Scientist: The binder covers a face of the target built from two helices and the loops beside them. That face mixes positive charge, nonpolar patches and small polar side chains. The target is an EH domain-containing protein from a songbird-order species (Passeriformes), and EH domains are best known for recognising short peptides that carry an Asn-Pro-Phe motif. The binder is a minibinder of 85 residues.
Target sequence: MKDKAKYDEIFYGLAPDGGKLSGRRAKGWMVASNLPSSVLGRIWQLSDVDRDGMLDHEEFALAGHLIGAKLEGRGLPADLPPRLVPPSKRRHKGSAE
Starting binder sequence: DLLDFIESLSDEELKKFIKEFKKMVKEVKKDYKEALKEASDEEKEEIEKFYNEKEKAIISIWFDLYEVLAERGNPELFEELIKIL

Backbone model:
């Protein structure tokens, strides 16, 4: 994912707790994009791959990627394509991760 | 604060809260659409600024609900929340 280091810098600047950001801590950053609430909610849903209500640094970078795509006028997928799933979140048979 | 209030609700109370939230979101979107139809080009910028603040409030509430429902593991209400925006 391009710009991962940029998003990590923003992520850690938002003071994550236990390596994760709650929506409360991330929402200021997300609303600064001026995207509609329906779009931001969808981005959050797609980015929260673990469905734990919080974003780790990989999920946060995914959210940033999706925000960028939407600002460029591209649509959001109905489901997250496998190529966008963070590597640490991908299911692997016999994974030794 | 609002997250603490939401956390205090039972699942039944939270279901009612989500229904009222959905109604509020629909009303805000309807009001915005109507305001833009009646607006001159000059008025549209101010209307958009006004409703952008309402959009920020909506997503803030939605994030708080999302966090609480994810923690509780209530998939039925979680799916209802996802459909609102």
């Amino acid at each position: 994912m391009k710009d991962k280091a940029k998003y990590d810098e923003i992520f850690y600047g938002l003071a994550p707790d236990g390596g994760k950001l709650s929506g409360r801590r991330a929402k200021g950053w997300m609303v600064a994009s001026n995207l509609p609430s329906s779009v931001l909610g969808r981005i959050w849903q797609l980015s929260d791959v673990d469905r734990d209500g919080m974003l780790d640094h990989e999920e946060f970078a995914l959210a940033g990627h999706l925000i960028g795509a939407k600002l460029e006028g591209r649509g959001l997928p109905a489901d997250l394509p496998p190529r966008l799933v963070p590597p640490s979140k991908r299911r692997h048979k016999g994974s030794a991760e | 604060d609002l997250l603490d209030f939401i956390e205090s609700l039972s699942d039944e109370e939270l279901k009612k809260f989500i229904k009222e939230f959905k109604k509020m979101v629909k009303e805000v979107k309807k009001d915005y659409k109507e305001a833009l139809k009646e607006a001159s080009d000059e008025e549209k910028e101010e209307i958009e600024k006004f409703y952008n603040e309402k959009e920020k409030a909506i997503i803030s509430i939605w994030f708080d609900l999302y966090e609480v429902l994810a923690e509780r593991g209530n998939p039925e209400l979680f799916e209802e929340l996802i459909k609102i925006l």
What holds the two together at the outset?

Colleague: Structures and binding effects alike are computed here, not measured, and would need experiments to confirm them. In the model, binder helix 3 does most of the work. Its Glu55 hydrogen-bonds to target Ser37, Ile59 lies against Ser37 and Leu40, and Trp62 covers Gly41 and Trp44. Phe63 sits among Gly23, Lys27, Met30 and Trp44, Asp64 pairs with Lys27, and Tyr66 reaches Trp44, Asp48 and Gly53. From elsewhere in the binder, Asp1 and Leu3 meet Arg24, Ile82 meets Gln45, and Leu85 meets Ser37. This design is the first reference.

Scientist: Take the mutant Lys29Glu + Phe63Trp + Leu85Asp, with changes in helix 2, helix 3 and the C-terminal loop. How does it compare?

Colleague: Predicted affinity decreases, so the reference stays. Lys29 only grazes target Ser38, but Phe63 and Leu85 both make nonpolar contacts. The model finds no reliable placement for the mutant, so its new contacts can't be read. Putting a charge where Leu85 met Ser37 may hurt, as may the bulkier ring at 63, but the three changes can't be separated.

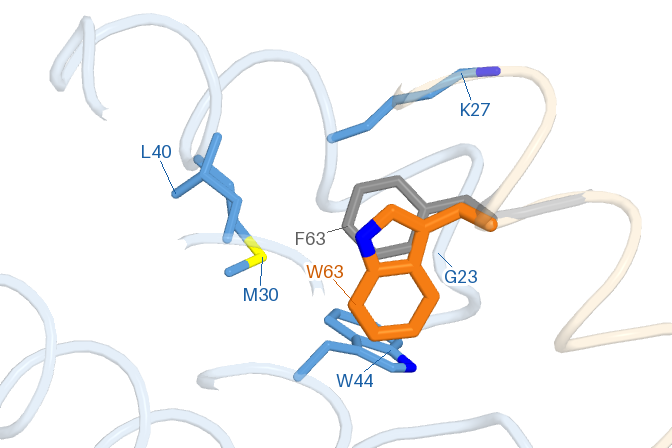
Close-up of Phe63Trp laid onto the earlier design's pose, with the old side chain gray, the new one orange, and target residues Gly23, Lys27, Met30, Leu40 and Trp44 blue. Throughout, dashed lines are the polar contacts of just the one model drawn; the text goes by what most predictions agree on, which may be fewer bonds.

Scientist: And Glu55Thr + Tyr66Trp + Leu85Gln, made on that same reference?

Colleague: This mutant is also predicted to diminish binding, and it is not carried forward. In the reference, Glu55 hydrogen-bonds to both the side chain and the backbone of target Ser37, while Tyr66 packs against Trp44 and Gly53 and hydrogen-bonds to Asp48. Again the mutant has no dependable pose. Thr is shorter than Glu and uncharged, so it may not replace those bonds, though the blame could lie with any of the three.

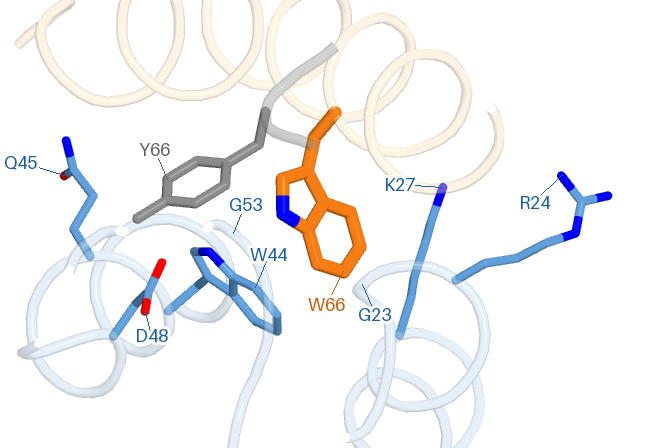
Close-up of Tyr66Trp, with target residues Gly23, Arg24, Lys27, Trp44, Gln45, Asp48 and Gly53.

Scientist: Next is a single change in the middle of helix 3, Phe63Met. What happens?

Colleague: Predicted affinity increases by a large margin, and this mutant becomes the reference. Met63 touches the same four target residues as Phe63 did: Gly23, Lys27, Met30 and Trp44. Elsewhere, Lys56 gains a hydrogen bond to Asn34, and Ile58 now packs on Ser37. A likely reason is that Met, nonpolar but slim and flexible, fits this spot with less strain than a rigid ring.

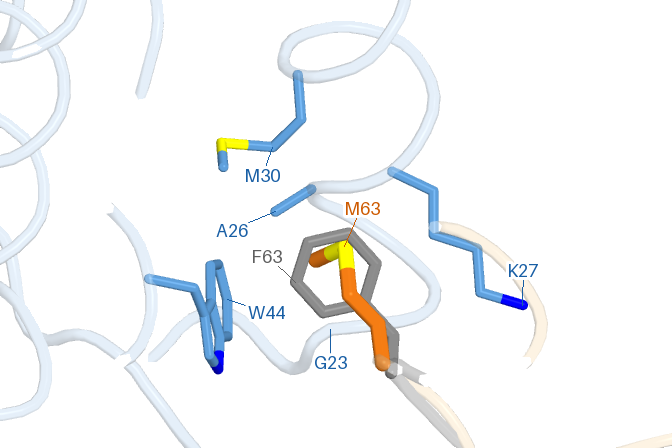
Close-up of Phe63Met, with target residues Gly23, Ala26, Lys27, Met30 and Trp44.

Scientist: With Met63 in place, consider Glu67Leu, further along helix 3.

Colleague: Binding is predicted to drop sharply, so the reference is unchanged. Glu67 makes only slight contact with target Ser22, Gly23 and Arg24, and the mutant gives no trustworthy pose. The change swaps a negative side chain near a positive Arg for a nonpolar one, but such light contacts don't explain a fall of this size.

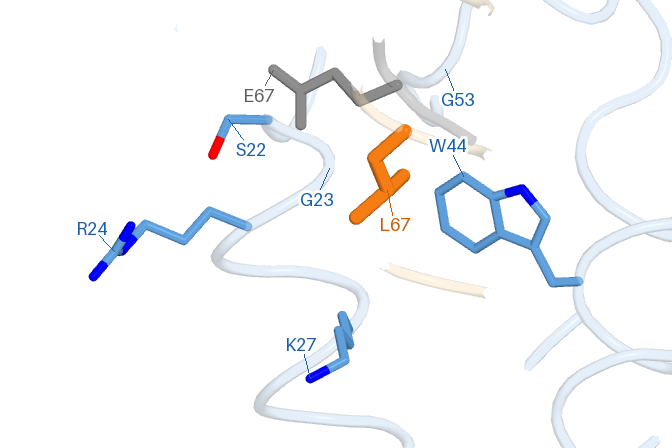
Close-up of Glu67Leu, with target residues Ser22, Gly23, Arg24, Lys27, Trp44 and Gly53.

Scientist: What about returning to an aromatic side chain at 63, this time with Met63Tyr?

Colleague: It is predicted to diminish binding greatly, and Met63 stays. The reference side chain nestles among Gly23, Lys27, Met30 and Trp44, whereas the Tyr mutant can't be placed with any certainty. Tyr is rigid like Phe and adds a polar hydroxyl, which probably suits a largely nonpolar spot poorly.

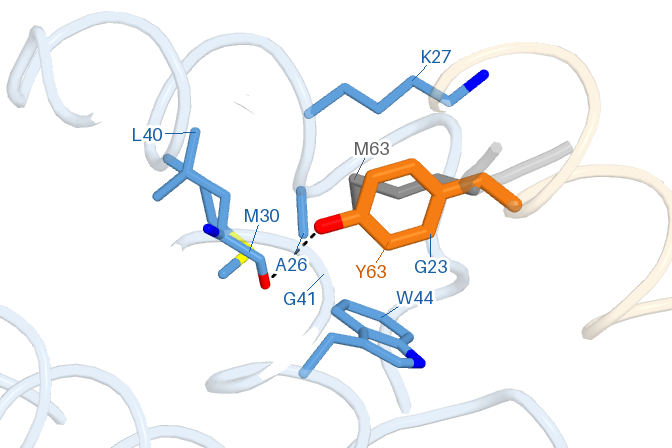
Close-up of Met63Tyr, with target residues Gly23, Ala26, Lys27, Met30, Leu40, Gly41 and Trp44.

Scientist: Asp64Glu keeps the charge and lengthens the side chain. Does the model care?

Colleague: It does: predicted affinity decreases, and the reference holds. Glu64 still forms the salt bridge with target Lys27, but two hydrogen bonds nearby vanish, Lys56 to Asn34 and Ser60 to Lys27. The extra length may disturb the neighbours even though the charge pair survives.

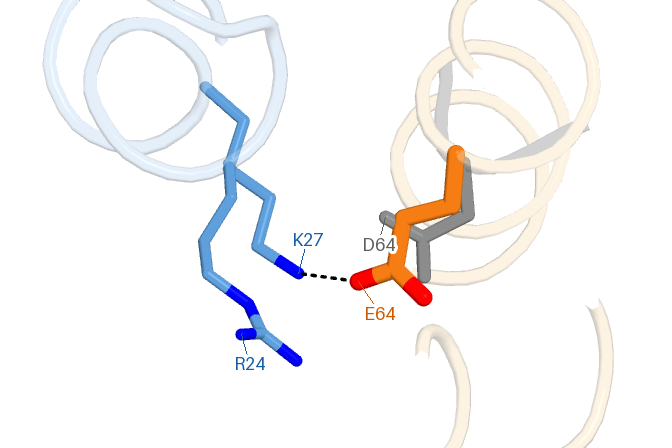
Close-up of Asp64Glu, with target residues Arg24 and Lys27.

Scientist: Now a mutant spread over three helices: Asp4Trp + Lys29Gln + Lys56His.

Colleague: Predicted affinity is about the same, so the mutant is not adopted. Asp4 loses its salt bridge with target Arg24, and Trp4 finds no lasting contact. Residue 29 matters little at the interface before or after. His56 keeps the packing on Val31 and the hydrogen bond to Asn34, and adds one to the backbone of Val31. That gain may offset the lost charge pair.

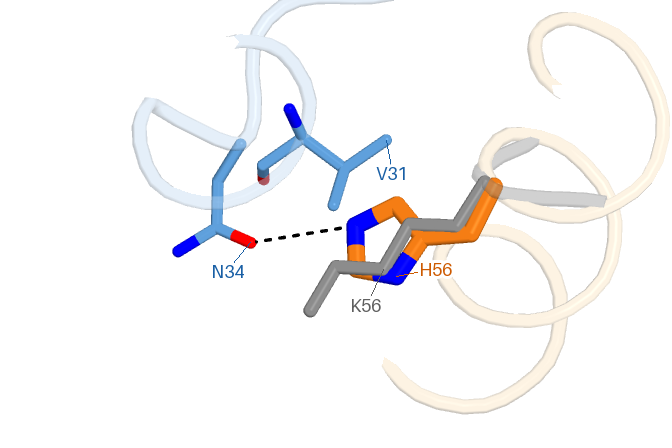
Close-up of Lys56His, with target residues Val31 and Asn34.

Scientist: Then Tyr51His + Ile59Phe + Phe78Leu, with two changes in helix 3 and one in helix 4?

Colleague: This mutant is predicted to boost binding, and it becomes the new reference. The clearest shift is at 59. Ile59 touched Ser37 and Leu40, while Phe59 also reaches Lys27, Met30, Val31 and Gly41. Residue 51 has no steady contact in either version, and Leu78 still packs on Arg51 as Phe78 did. Ala70 gains contact with Asp52, while Met63 lets go of Met30. The larger nonpolar surface of Phe59 is a plausible source of the gain, but the changes arrived together.

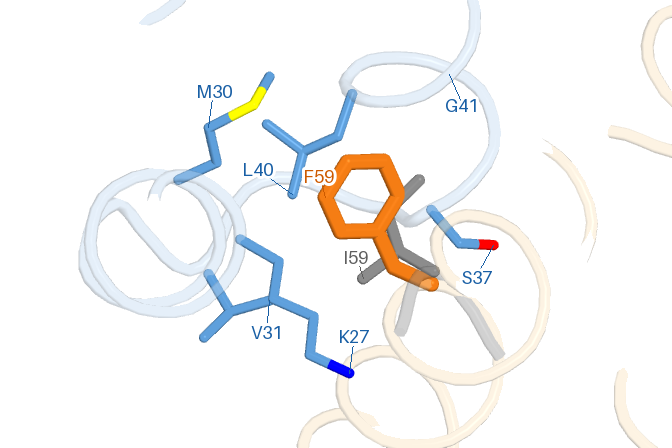
Close-up of Ile59Phe, with target residues Lys27, Met30, Val31, Ser37, Leu40 and Gly41.

Scientist: On this updated reference, try Glu55Leu alone.

Colleague: Predicted affinity decreases severely, and Glu55 stays. Its two hydrogen bonds to target Ser37, one to the side chain and one to the backbone, are gone, and Leu55 merely brushes that residue. Asn52 and Lys56 lose their hydrogen bonds to Asn34, and Ile58 comes away from Ser37. A nonpolar side chain can't form the bonds Glu made, which probably accounts for much of the loss.

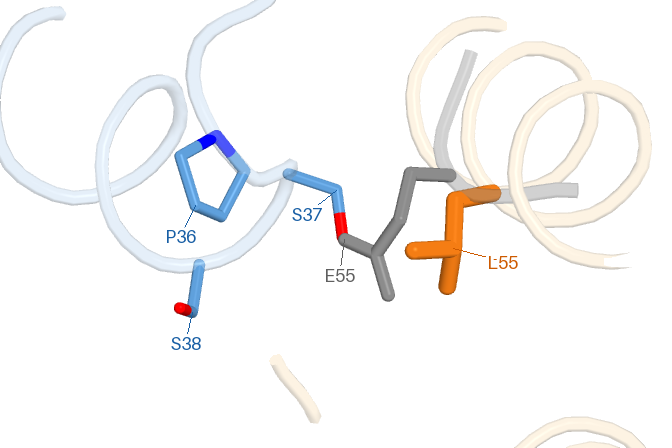
Close-up of Glu55Leu, with target residues Pro36, Ser37 and Ser38.

Scientist: And Ile82Asp, in helix 4 at the edge of the interface?

Colleague: It is predicted to diminish binding, so Ile82 is kept. This happens despite new polar contacts: Asp82 hydrogen-bonds to target Gln45 and forms a salt bridge with Arg51, where Ile82 had packed on Gln45. Tyr66 loses its packing on Asp48. Perhaps the nonpolar contact is worth more here than the charged one that replaces it.

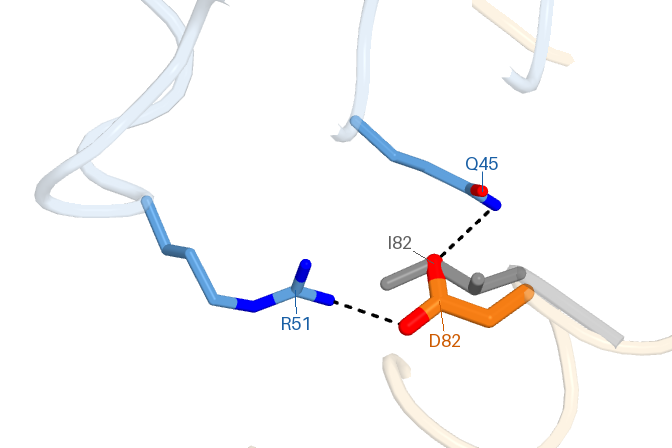
Close-up of Ile82Asp, with target residues Gln45 and Arg51.

Scientist: Next, a mutant that trims side chains: Glu7Ala + Lys56Ala + Glu67Gly.

Colleague: There is little or no predicted difference, and the reference remains. Yet contacts do go. In this reference Glu67 makes a salt bridge with target Arg24 and a hydrogen bond to its backbone, and Gly67 makes neither. Ala56 keeps the packing on Val31 but not the bond to Asn34, and Asn52 loses its bond to Asn34 too. Glu7 was only lightly engaged. Asp1 picks up a salt bridge with Arg24, which may make up for part of what Glu67 gave.

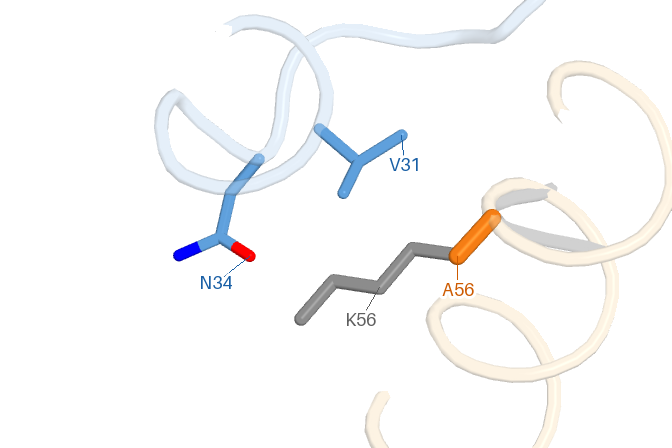
Close-up of Lys56Ala, with target residues Val31 and Asn34.

Scientist: What of Lys56Phe + Ser60Tyr + Glu67Asp, all in helix 3?

Colleague: Predicted affinity decreases, and the mutant is set aside. Phe56 still packs on target Val31 but drops the hydrogen bond to Asn34. Tyr60 spreads over Lys27, Gly28 and Val31, yet loses Ser60's hydrogen bond to Lys27. Asp67 keeps the salt bridge with Arg24 but not the bond to its backbone. Phe59 also loses Gly41. Two larger side chains may be crowding the helix, though the share of each change is unknown.

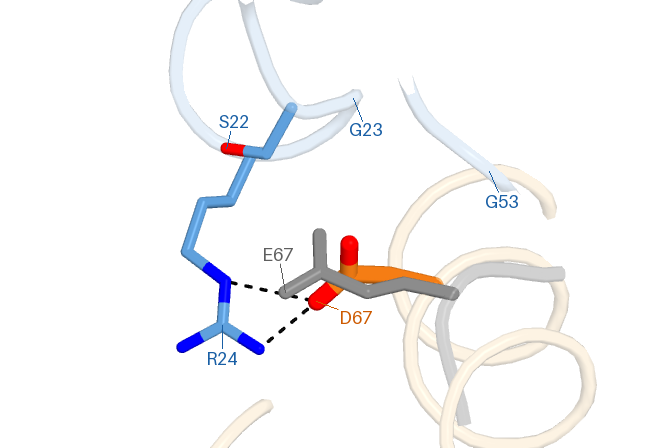
Close-up of Glu67Asp, with target residues Ser22, Gly23, Arg24 and Gly53.

Scientist: Position 55 comes up again, with a positive charge: Glu55Arg + Ile58Val.

Colleague: Binding is predicted to weaken greatly, so neither change is kept. Arg55 packs on target Pro36 and makes none of Glu55's hydrogen bonds to Ser37. The smaller Val58 has only a faint hold on Ser37, and Phe59 loses that residue as well. The bonds from Asn52 and Lys56 to Asn34 disappear, while Leu85 gains Ser38. Losing Glu55's bonds is a likely cause, in line with Glu55Leu, but Ile58Val may add to it.

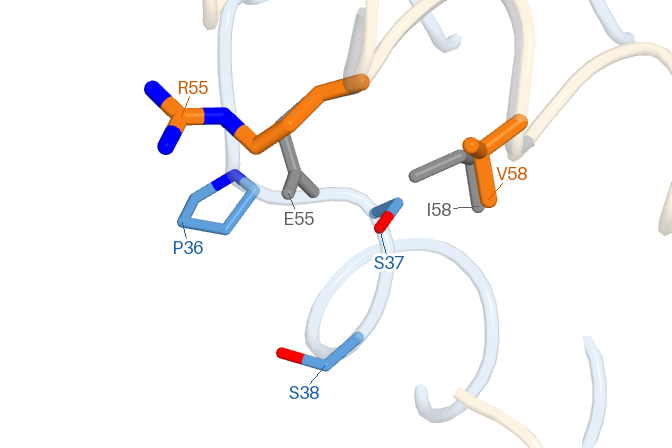
Close-up of Glu55Arg and Ile58Val, with target residues Pro36, Ser37 and Ser38.

Scientist: And Glu55Gln + Phe59His + Asp64Ser?

Colleague: This mutant is predicted to diminish binding by a wide margin, and the reference stands. The changes touch three established contacts: Glu55 with target Ser37, the broad packing of Phe59, and the salt bridge from Asp64 to Lys27. No credible pose emerges, so what replaces them is unclear. Two negative charges are gone and a nonpolar ring has become a more polar one, which may together undo the fit.

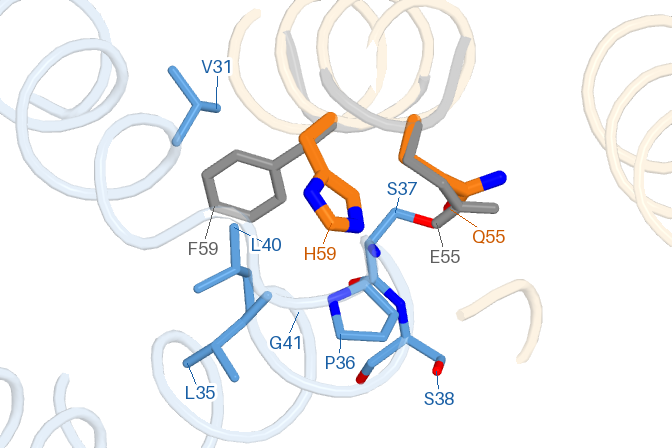
Close-up of Glu55Gln and Phe59His laid onto the earlier design's pose, with target residues Val31, Leu35, Pro36, Ser37, Ser38, Leu40 and Gly41.

Scientist: Now Leu3Gly + Trp62Met, one change in helix 1 and one in helix 3.

Colleague: Predicted affinity decreases heavily, and both original residues stay. Trp62 packs on target Gly41 and Trp44, but Met62 has only a loose touch on Gly41. Gly3 likewise loses most of Leu3's contact with Arg24. Glu67 gains Ser22 but gives up its hydrogen bond to the backbone of Arg24, and Ala70 and Leu78 lose Asp52 and Arg51. The shared theme is less nonpolar surface, though the two changes can't be told apart.

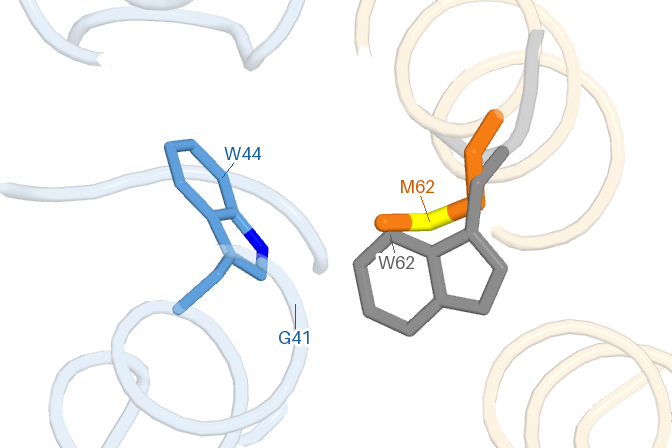
Close-up of Trp62Met, with target residues Gly41 and Trp44.

Scientist: Position 3 changes the other way in Leu3Phe + Asn52Ile. What do the predictions say?

Colleague: Predicted affinity increases, and this mutant becomes the reference. Phe3 packs on target Arg24, as Leu3 did. Ile52 gives up Asn52's hydrogen bond to Asn34 and now hardly meets that residue. The larger Phe may cover Arg24 better, but the listed contacts don't clearly explain the gain, and the two changes came together.

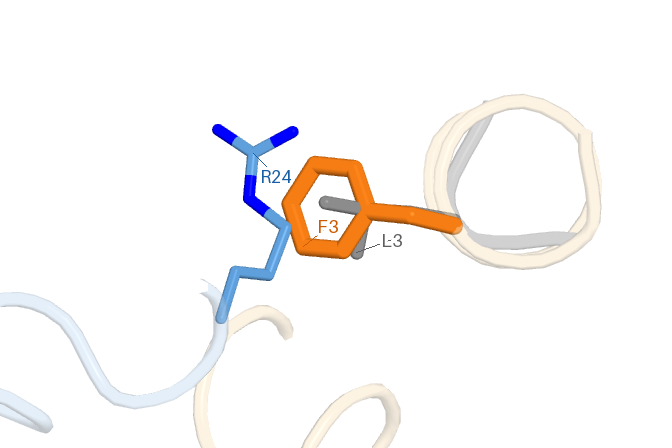
Close-up of Leu3Phe, with target residue Arg24.

Scientist: So which design is the best overall?

Colleague: It is this last mutant, with predicted affinity far above that of the starting design. It carries Leu3Phe, Tyr51His, Asn52Ile, Ile59Phe, Phe63Met and Phe78Leu.
Final binder sequence: DLFDFIESLSDEELKKFIKEFKKMVKEVKKDYKEALKEASDEEKEEIEKFHIEKEKAIFSIWMDLYEVLAERGNPELLEELIKIL

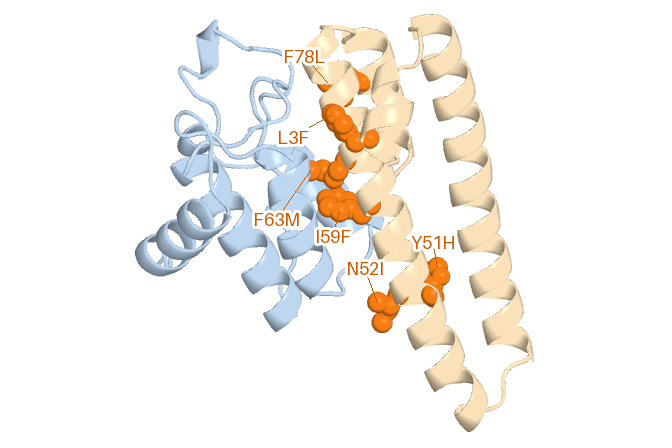
The whole final complex, with the target pale blue, the binder pale orange, and the side chains that differ from the start shown as orange spheres.

Scientist: What, then, does this target want from a binder?

Colleague: The predictions favor one helix that alternates nonpolar packing with well-placed negative charge. At 55, keep Glu for its hydrogen bonds to target Ser37: Leu alone costs a great deal, and every mutant with Thr, Arg or Gln there also falls. At 63, choose slim, flexible Met. Phe and Tyr are each worse in direct comparison, and Trp appears only in a weaker mutant.

At 64, Asp suits Lys27 better than the longer Glu. At 59, a large nonpolar ring looks favorable, and at 62 Trp looks worth keeping for Gly41 and Trp44, but both rest on combined changes. The same doubt applies to Phe3 over Arg24, and to keeping Tyr66 and Leu85. At 82, nonpolar Ile beats Asp, even though Asp gains a salt bridge.

Position 67 calls for care: Leu is strongly disfavored, yet Gly is tolerated in one combination. Position 56 seems forgiving, since His and Ala each sit in mutants that hold level. Above all, avoid giving up Glu55's hydrogen bonds, putting a rigid ring at 63, or assuming that a new charged contact will repay lost packing.